Engineer: A tyrosine sits on a loop of our target, a MADF domain-containing protein from Arctia plantaginis, and a 93-residue minibinder is modelled against it.

The target is: MNEELLISLVQKYRELYDLGDPRYHDEQRRMNIWQEIAQILNETPANCKERWKRIRDNYRRAKKLRVTKSGQAATNIKPIRFDKELSFLSPFICNEHNKI

The starting binder is: SPELTIDELVEFVEREPSVLDGIAHYLDDNGADASVQELLAEVRAAVRASRPALRAAMRRQAEAVEGLSPENRALFDELQAQLRRLRDERRRQ

Backbone model:
């Protein structure tokens, strides 16, 4: 599926990633959002949701790895996949207390 | 922004109980295991009982976090950061 389009669609729906959104816990709203995204991507809602979880989890892991690395490893650090497109997630997946 | 105290968490949950529904979804969506879900269930039950019970449940949760896997610990750290942001936003209102 078009992963860049998936990311941009998720960004439009704050309910999918912002714990502070009034409807973050609203399961019916979330199901409706995934159905709409799936129609746009010509995919199933389940496939869109699972792909998004993988993209988000990979981004979380990549950001954490860069916080814990020392100066030697910095010369081999590859660019984070979709780093620019996923930058809207930074307030929600980064923990400043994990800095070294 | 300073860390959330247990008393701030108690006030947060008492003022807006739906935040626990959000936390439950956050943990489920991010693959938290059954032991983490049981800790949340204890907190949800305590909110119906009393403020002292809620405070005690949250203290046990804070202690149990030290025994979690690195992935589950990272999820709790992210959750704490989001709750701090919500506290700070509400103080501006």
């Amino acid at each position: 599926m078009n992963e860049e389009l998936l990311i941009s669609l998720v960004q439009k729906y704050r309910e999918l990633y912002d714990l502070g959104d009034p409807r973050y816990h609203d399961e019916q709203r979330r199901m409706n959002i995934w159905q709409e995204i799936a129609q746009i991507l010509n995919e199933t809602p389940a496939n869109c949701k699972e792909r998004w979880k993988r993209i988000r989890d990979n981004y979380r892991r990549a950001k954490k790895l860069r916080v814990t690395k020392s100066g030697q490893a910095a010369t081999n650090i590859k660019p984070i996949r979709f780093d620019k497109e996923l930058s809207f997630l930074s307030p929600f997946i980064c923990n400043e207390h994990n800095k070294i | 922004s300073p860390e959330l105290t247990i008393d701030e968490l108690v006030e947060f949950v008492e003022r807006e109980p739906s935040v626990l529904d959000g936390i439950a979804h956050y943990l489920d969506d991010n693959g938290a295991d059954a032991s983490v879900q049981e800790l949340l269930a204890e907190v949800r039950a305590a909110v119906r009982a009393s403020r002292p019970a809620l405070r005690a449940a949250m203290r046990r949760q804070a202690e149990a976090v030290e025994g979690l896997s690195p992935e589950n610990r990272a999820l709790f750290d992210e959750l704490q950061a989001q709750l701090r942001r919500l506290r700070d936003e509400r103080r501006r209102q």

Analyst: That tyrosine is target Y24. The binder's helix 2 meets it, along with target H25, R30, K53, R56 and R60, while helix 5 reaches target D18, L19, G20, R60, F92 and I93. All structures and outcomes here are computed, with nothing measured. Each design is compared with the best so far, the reference.

Engineer: Should L86H go into the affinity-maturation round?

Analyst: No; it is predicted to undermine binding badly. Binder L86, on helix 5, rests against target G20. With histidine the complex has no reliable placement, so the new contacts are unknown. A polar ring may be a poor match for this close approach to a glycine.

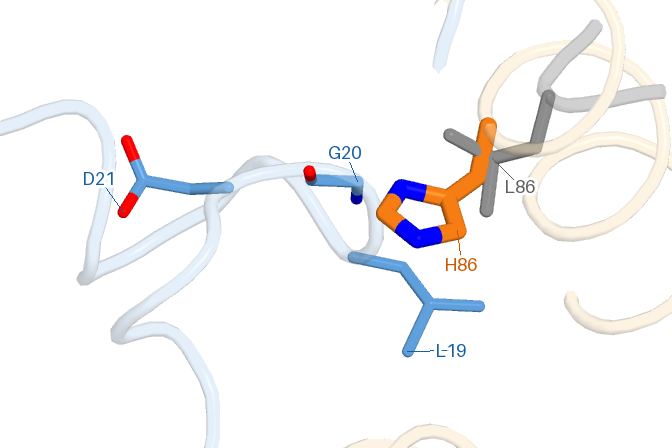
L86H is overlaid on the earlier design's pose near target L19, G20 and D21, with the old side chain gray, the new one orange and target residues blue. The close-ups each come from a single predicted structure, whose polar contacts are dashed; the text counts only contacts that most of the models share.

Engineer: In what direction, if any, would D29Q move binding?

Analyst: Sharply downward, in the prediction. Binder D29, on helix 2, forms salt bridges with target K53 and R56 and a backbone hydrogen bond to R56. Neutral glutamine only grazes those residues and R30. This basic patch probably needs a well-placed negative charge.

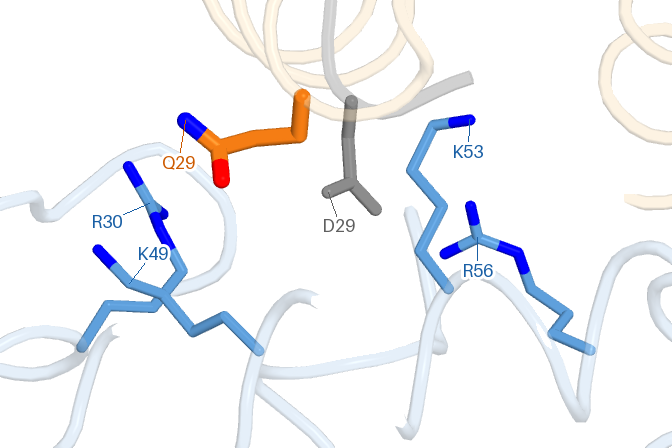
D29Q is shown with target R30, K49, K53 and R56.

Engineer: Up, down or flat: how does A74S affect binding?

Analyst: Down, as modelled. Binder A74, on helix 5, just brushes target K64. Serine lies against target R60 and gains a backbone hydrogen bond to it, so the contacts don't explain the decline.

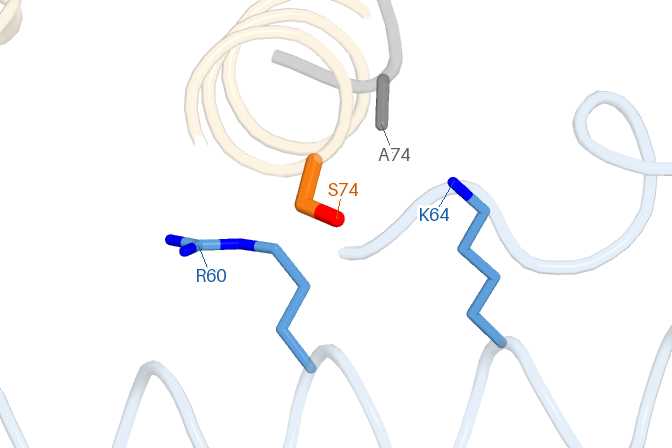
A74S is shown with target R60 and K64.

Engineer: Does binding rise after S18T?

Analyst: Yes, it is predicted to rise. On helix 2, binder S18 hardly reaches target H25, whereas threonine packs against it, plausibly thanks to its extra methyl group. The gain comes even though binder D21 leaves that histidine and the binder's own H25 loses a hydrogen bond to target E27. This design becomes the reference.

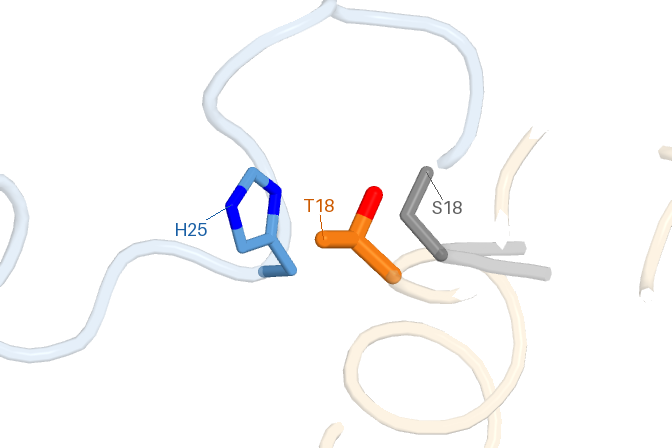
S18T is shown with target H25.

Engineer: Is H25N in the binder worth taking into maturation?

Analyst: No; predicted binding suffers greatly. Binder H25, on helix 2, lies against target Y24 and R30 and hydrogen-bonds to R30. Asparagine still touches both, but bonds to the Y24 backbone instead. Its neighbors pick up hydrogen bonds, while binder D29 loses its salt bridge to target R56 and binder R85 leaves target F92. The histidine ring may hold helix 2 in a position that the smaller amide cannot.

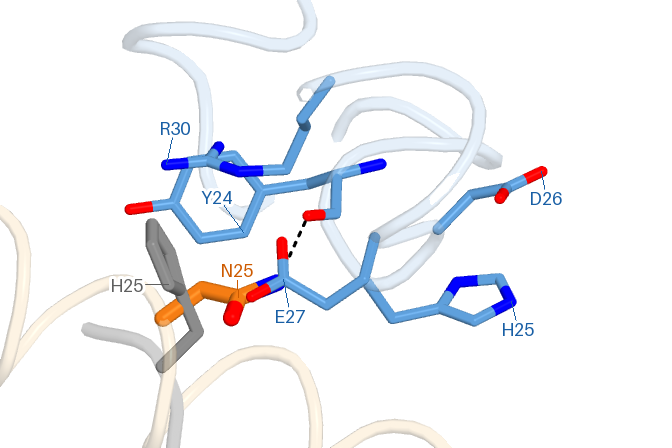
Binder H25N is shown with target Y24, H25, D26, E27 and R30.

Engineer: Which way would L86V move binding?

Analyst: Upward, by the prediction. Valine keeps leucine's contact with target G20. Binder Q82 trades a hydrogen bond to the backbone of target L19 for one to that of P91, binder R84 gains a salt bridge with target E96, and binder E78 leaves target I93. A shorter nonpolar side chain may let helix 5 settle more favorably. The reference now carries S18T+L86V.

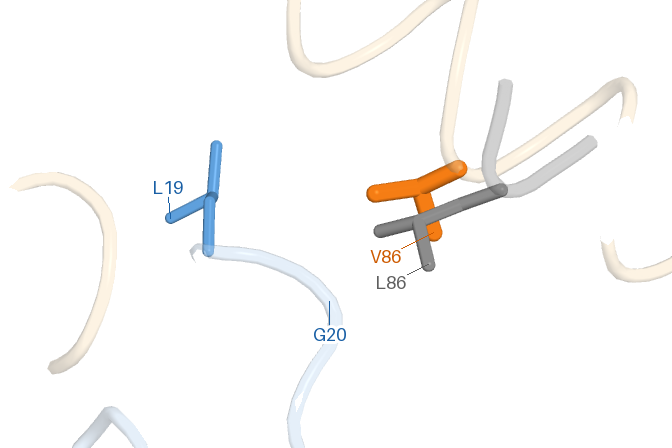
L86V is shown with target L19 and G20.

Engineer: On this new reference, is binder H25N up, down or flat?

Analyst: Far down again, as computed. Asparagine touches target Y24 and R30 and hydrogen-bonds to E27 and the Y24 backbone, but lacks histidine's bond to R30. Binder D29 gains a salt bridge with target R30 and loses the one with R56. Both asparagine designs give up the same histidine bond and R56 pairing, which suggests that those matter more than their replacements.

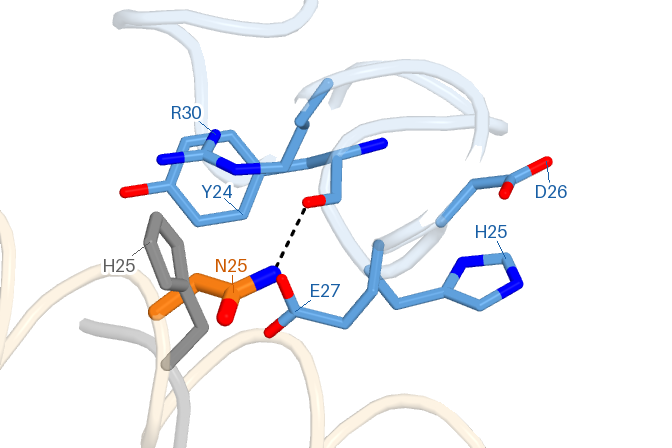
Binder H25N is shown in the L86V background with target Y24, H25, D26, E27 and R30.

Engineer: Determine whether binding rises after G22Q.

Analyst: No, modelled binding falls steeply. Binder G22, on helix 2, only skims target L19, Y24 and H25. Glutamine presses against Y24 and H25 and hydrogen-bonds to the backbone of target L19 and D21. However, binder V86 loses target G20, and binder R84 loses target E96. Filling this space may pry helix 5 away from the target.

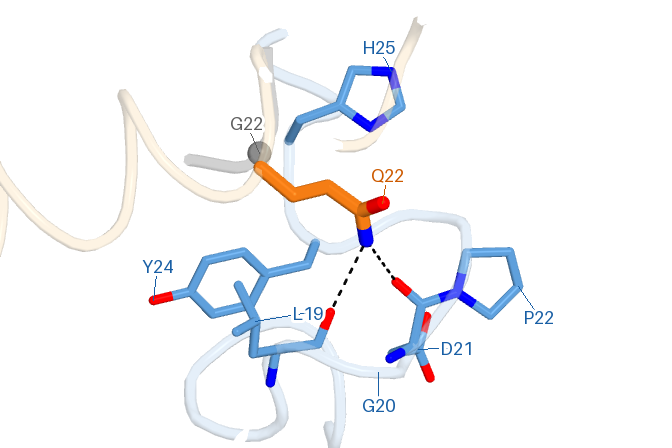
G22Q is shown with target L19, G20, D21, P22, Y24 and H25.

Engineer: Should V47A+A74E+E78D go forward?

Analyst: Yes; together they are predicted to boost binding. On helix 5, binder 74 goes from no lasting contact to a glutamate that lies against target K64 and forms a salt bridge with it. Shortening binder E78 gives up its salt bridge with target R60, leaving slight contact with K64 and C94. Binder 47, on helix 3, has no persistent target contact either way. The new charge pair is a plausible contributor, but no edit is isolated. All three join the reference.

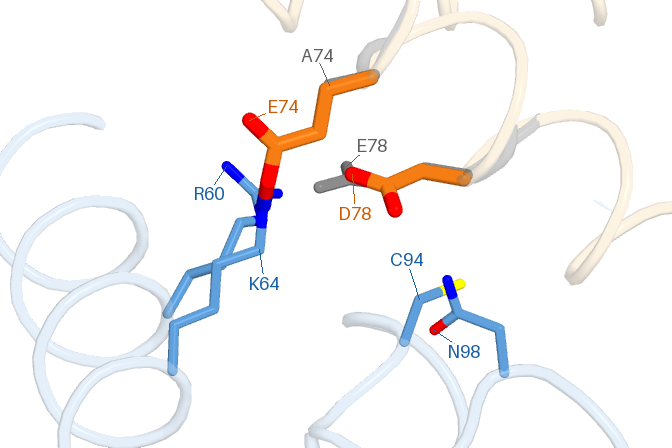
E78D and A74E are shown with target R60, K64, C94 and N98.

Engineer: Where would D29E+L79V+R85W take binding?

Analyst: A long way downward in the prediction, and the binder shifts. Glutamate at binder 29 keeps the charge but loses both the salt bridge and the backbone hydrogen bond to target R56, only grazing K53. On helix 5, binder 79 stays marginal to target L19. Tryptophan at 85 covers target P91 and F92 as arginine does, but cannot form its salt bridge with D18. Binder N30 and Q82 also lose their hydrogen bonds. Any of these edits could be responsible.

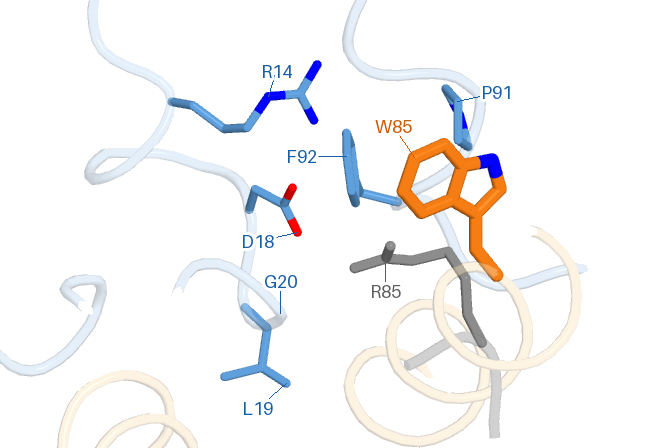
R85W is shown with target R14, D18, L19, G20, P91 and F92.

Engineer: Up, down or flat for N30Y?

Analyst: About flat, as predicted. Binder N30, on helix 2, hydrogen-bonds to target R60. Tyrosine instead lies against R56 and R60, a common arrangement for an aromatic ring beside arginines, and binder D78 gains a salt bridge with R60. The exchange seems even, and the reference keeps N30.

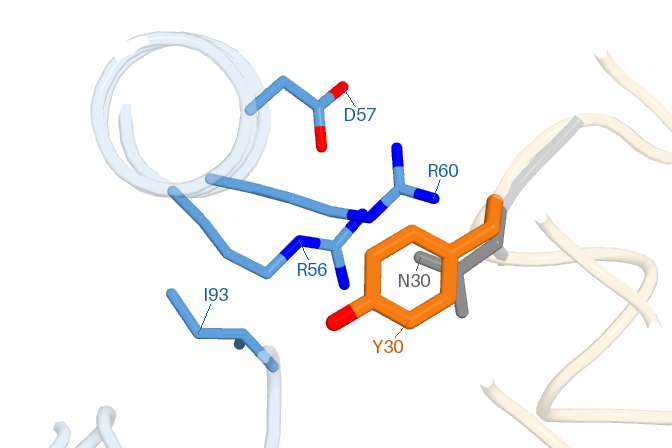
N30Y is shown with target R56, D57, R60 and I93.

Engineer: Does G22V raise binding?

Analyst: No, predicted binding drops heavily. Valine presses on target L19 and Y24, which glycine only skims. Binder Y26 and V86 now reach L19 too, but binder L83 loses it and binder R85 loses target P91. A nonpolar side chain also disturbs helix 5, so the trouble is probably bulk.

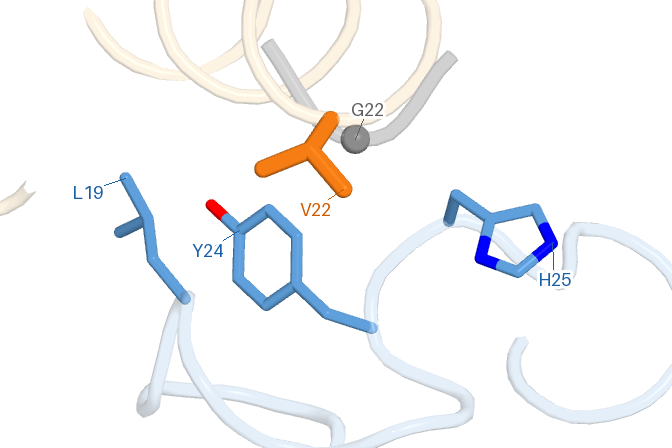
G22V is shown with target L19, Y24 and H25.

Engineer: Does Y26K belong in the maturation round?

Analyst: No; it is expected to weaken binding severely. Binder Y26, on helix 2, packs against target Y24. The lysine design has no dependable pose, so its contacts can't be read. A flexible, charged chain presumably cannot replace the broad ring surface that meets the target's tyrosine.

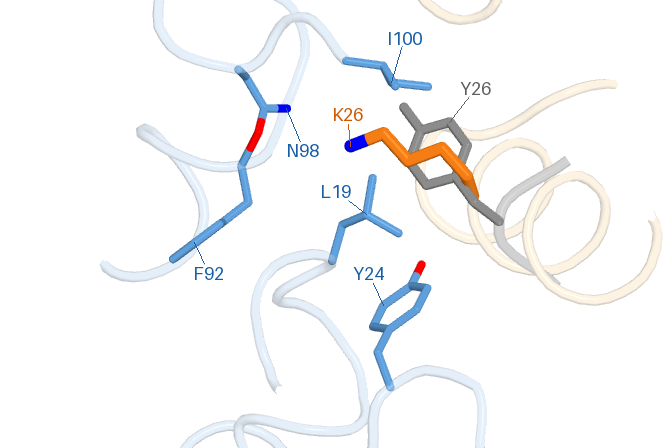
Y26K is shown with target L19, Y24, F92, N98 and I100.

Engineer: In what direction would D78S move binding?

Analyst: In neither; modelled binding stays about level. Binder D78 only brushes target K64 and C94, and serine holds no lasting contact. The aspartate's charge appears to add little here. The reference is unchanged.

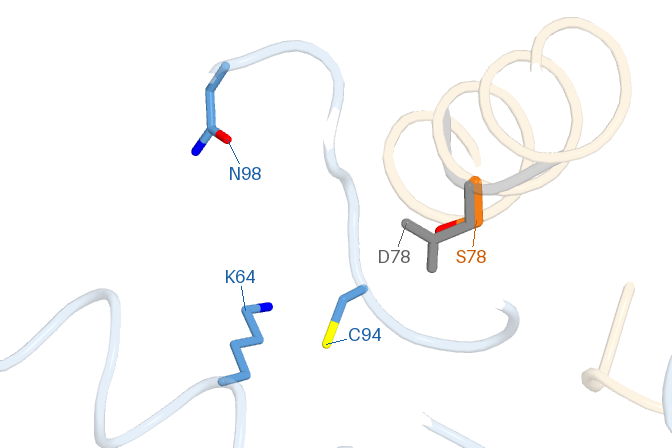
D78S is shown with target K64, C94 and N98.

Engineer: And D78Q: up, down or flat?

Analyst: Roughly flat in the prediction. Glutamine swaps aspartate's faint contacts for an equally faint one with target R60. Short and long neutral side chains both seem tolerated at this edge of the interface. The reference keeps D78.

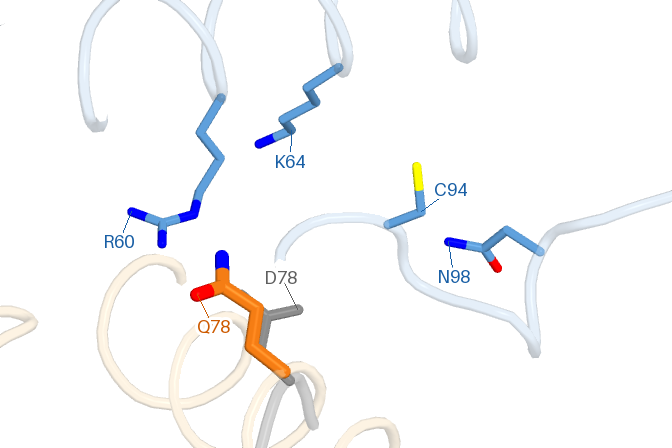
D78Q is shown with target R60, K64, C94 and N98.

Engineer: Determine whether binding rises after G22F.

Analyst: No, computed binding falls a great deal. Where glycine hardly touches, phenylalanine spreads across target L19, P22, Y24 and H25. Binder H25 turns toward target H25 and loses its packing and hydrogen bond with target R30, while binder R85 leaves target P91. Amide, branched and aromatic side chains all add contacts at 22 and cost others elsewhere, suggesting that glycine is what lets both helices fit.

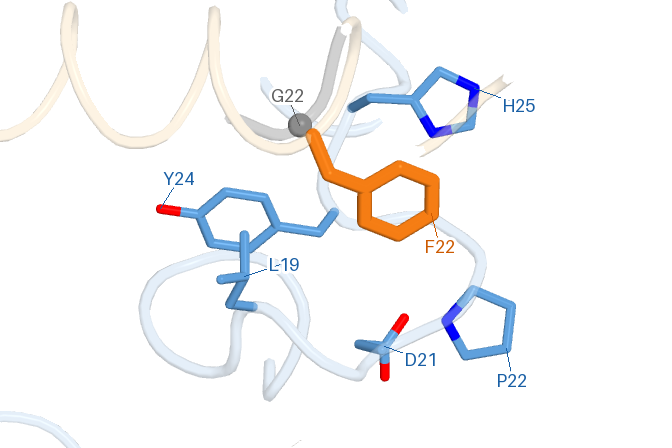
G22F is shown with target L19, D21, P22, Y24 and H25.

Engineer: Should V19A+D78E+R85A go into maturation?

Analyst: No; the combination is predicted to undermine binding strongly. Binder 19, on helix 2, has no stable target contact before or after. Glutamate at 78 regains the salt bridge with target R60 and rests on C94. Alanine at 85 loses arginine's salt bridge with target D18 and its packing against P91 and F92. That loss is the likeliest cause, since an earlier reference accommodates E78, but the edits aren't separated.

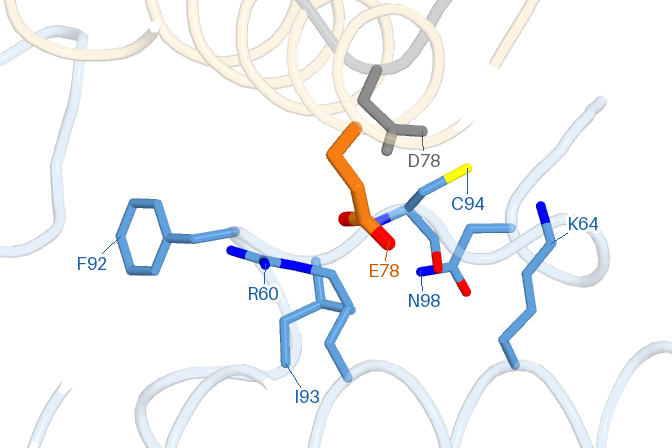
D78E is shown with target R60, K64, F92, I93, C94 and N98.

Engineer: Which design is best overall?

Analyst: The one carrying S18T+V47A+A74E+E78D+L86V. It is predicted to bind far better than the start, and its modelled interface is confident.

Its sequence is: SPELTIDELVEFVEREPTVLDGIAHYLDDNGADASVQELLAEVRAAARASRPALRAAMRRQAEAVEGLSPENRELFDDLQAQLRRVRDERRRQ

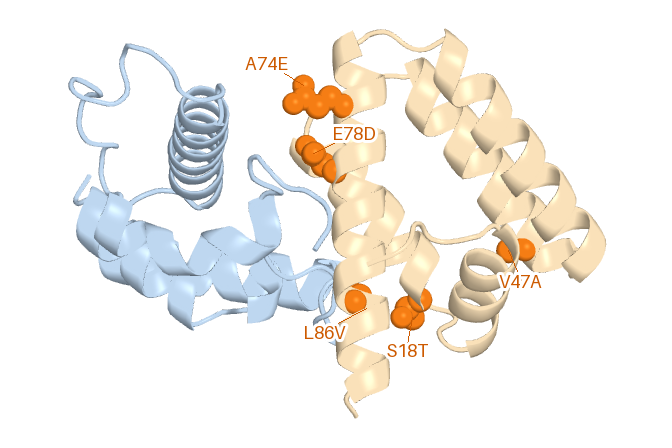
The whole final complex is shown with the target pale blue, the binder pale orange and the side chains that differ from the start as orange spheres.

Engineer: So what does this target want from a binder?

Analyst: On binder helix 2, the predictions favor threonine at 18 against target H25, glycine at 22 beside the target loop, histidine at 25 against target Y24 and R30, and tyrosine at 26 against Y24. Aspartate at 29 should pair with target R56. Position 30 can meet target R60 with either asparagine or tyrosine.

On helix 5, they favor compact, nonpolar valine at 86 against target G20. The best design also has Q82 bonding to the backbone of target P91 and F92, and L83 against target L19. Glutamate at 74 facing target K64 and arginine at 85 pairing with target D18 look useful, though the evidence for both comes from combined edits. Position 78 is permissive.

The predictions argue against bulk at 22, asparagine at 25, lysine at 26, glutamine at 29, serine at 74 and histidine at 86. Above all, they disfavor new local contacts that cost the binder its hold on target R30, R56 or the surface beneath helix 5.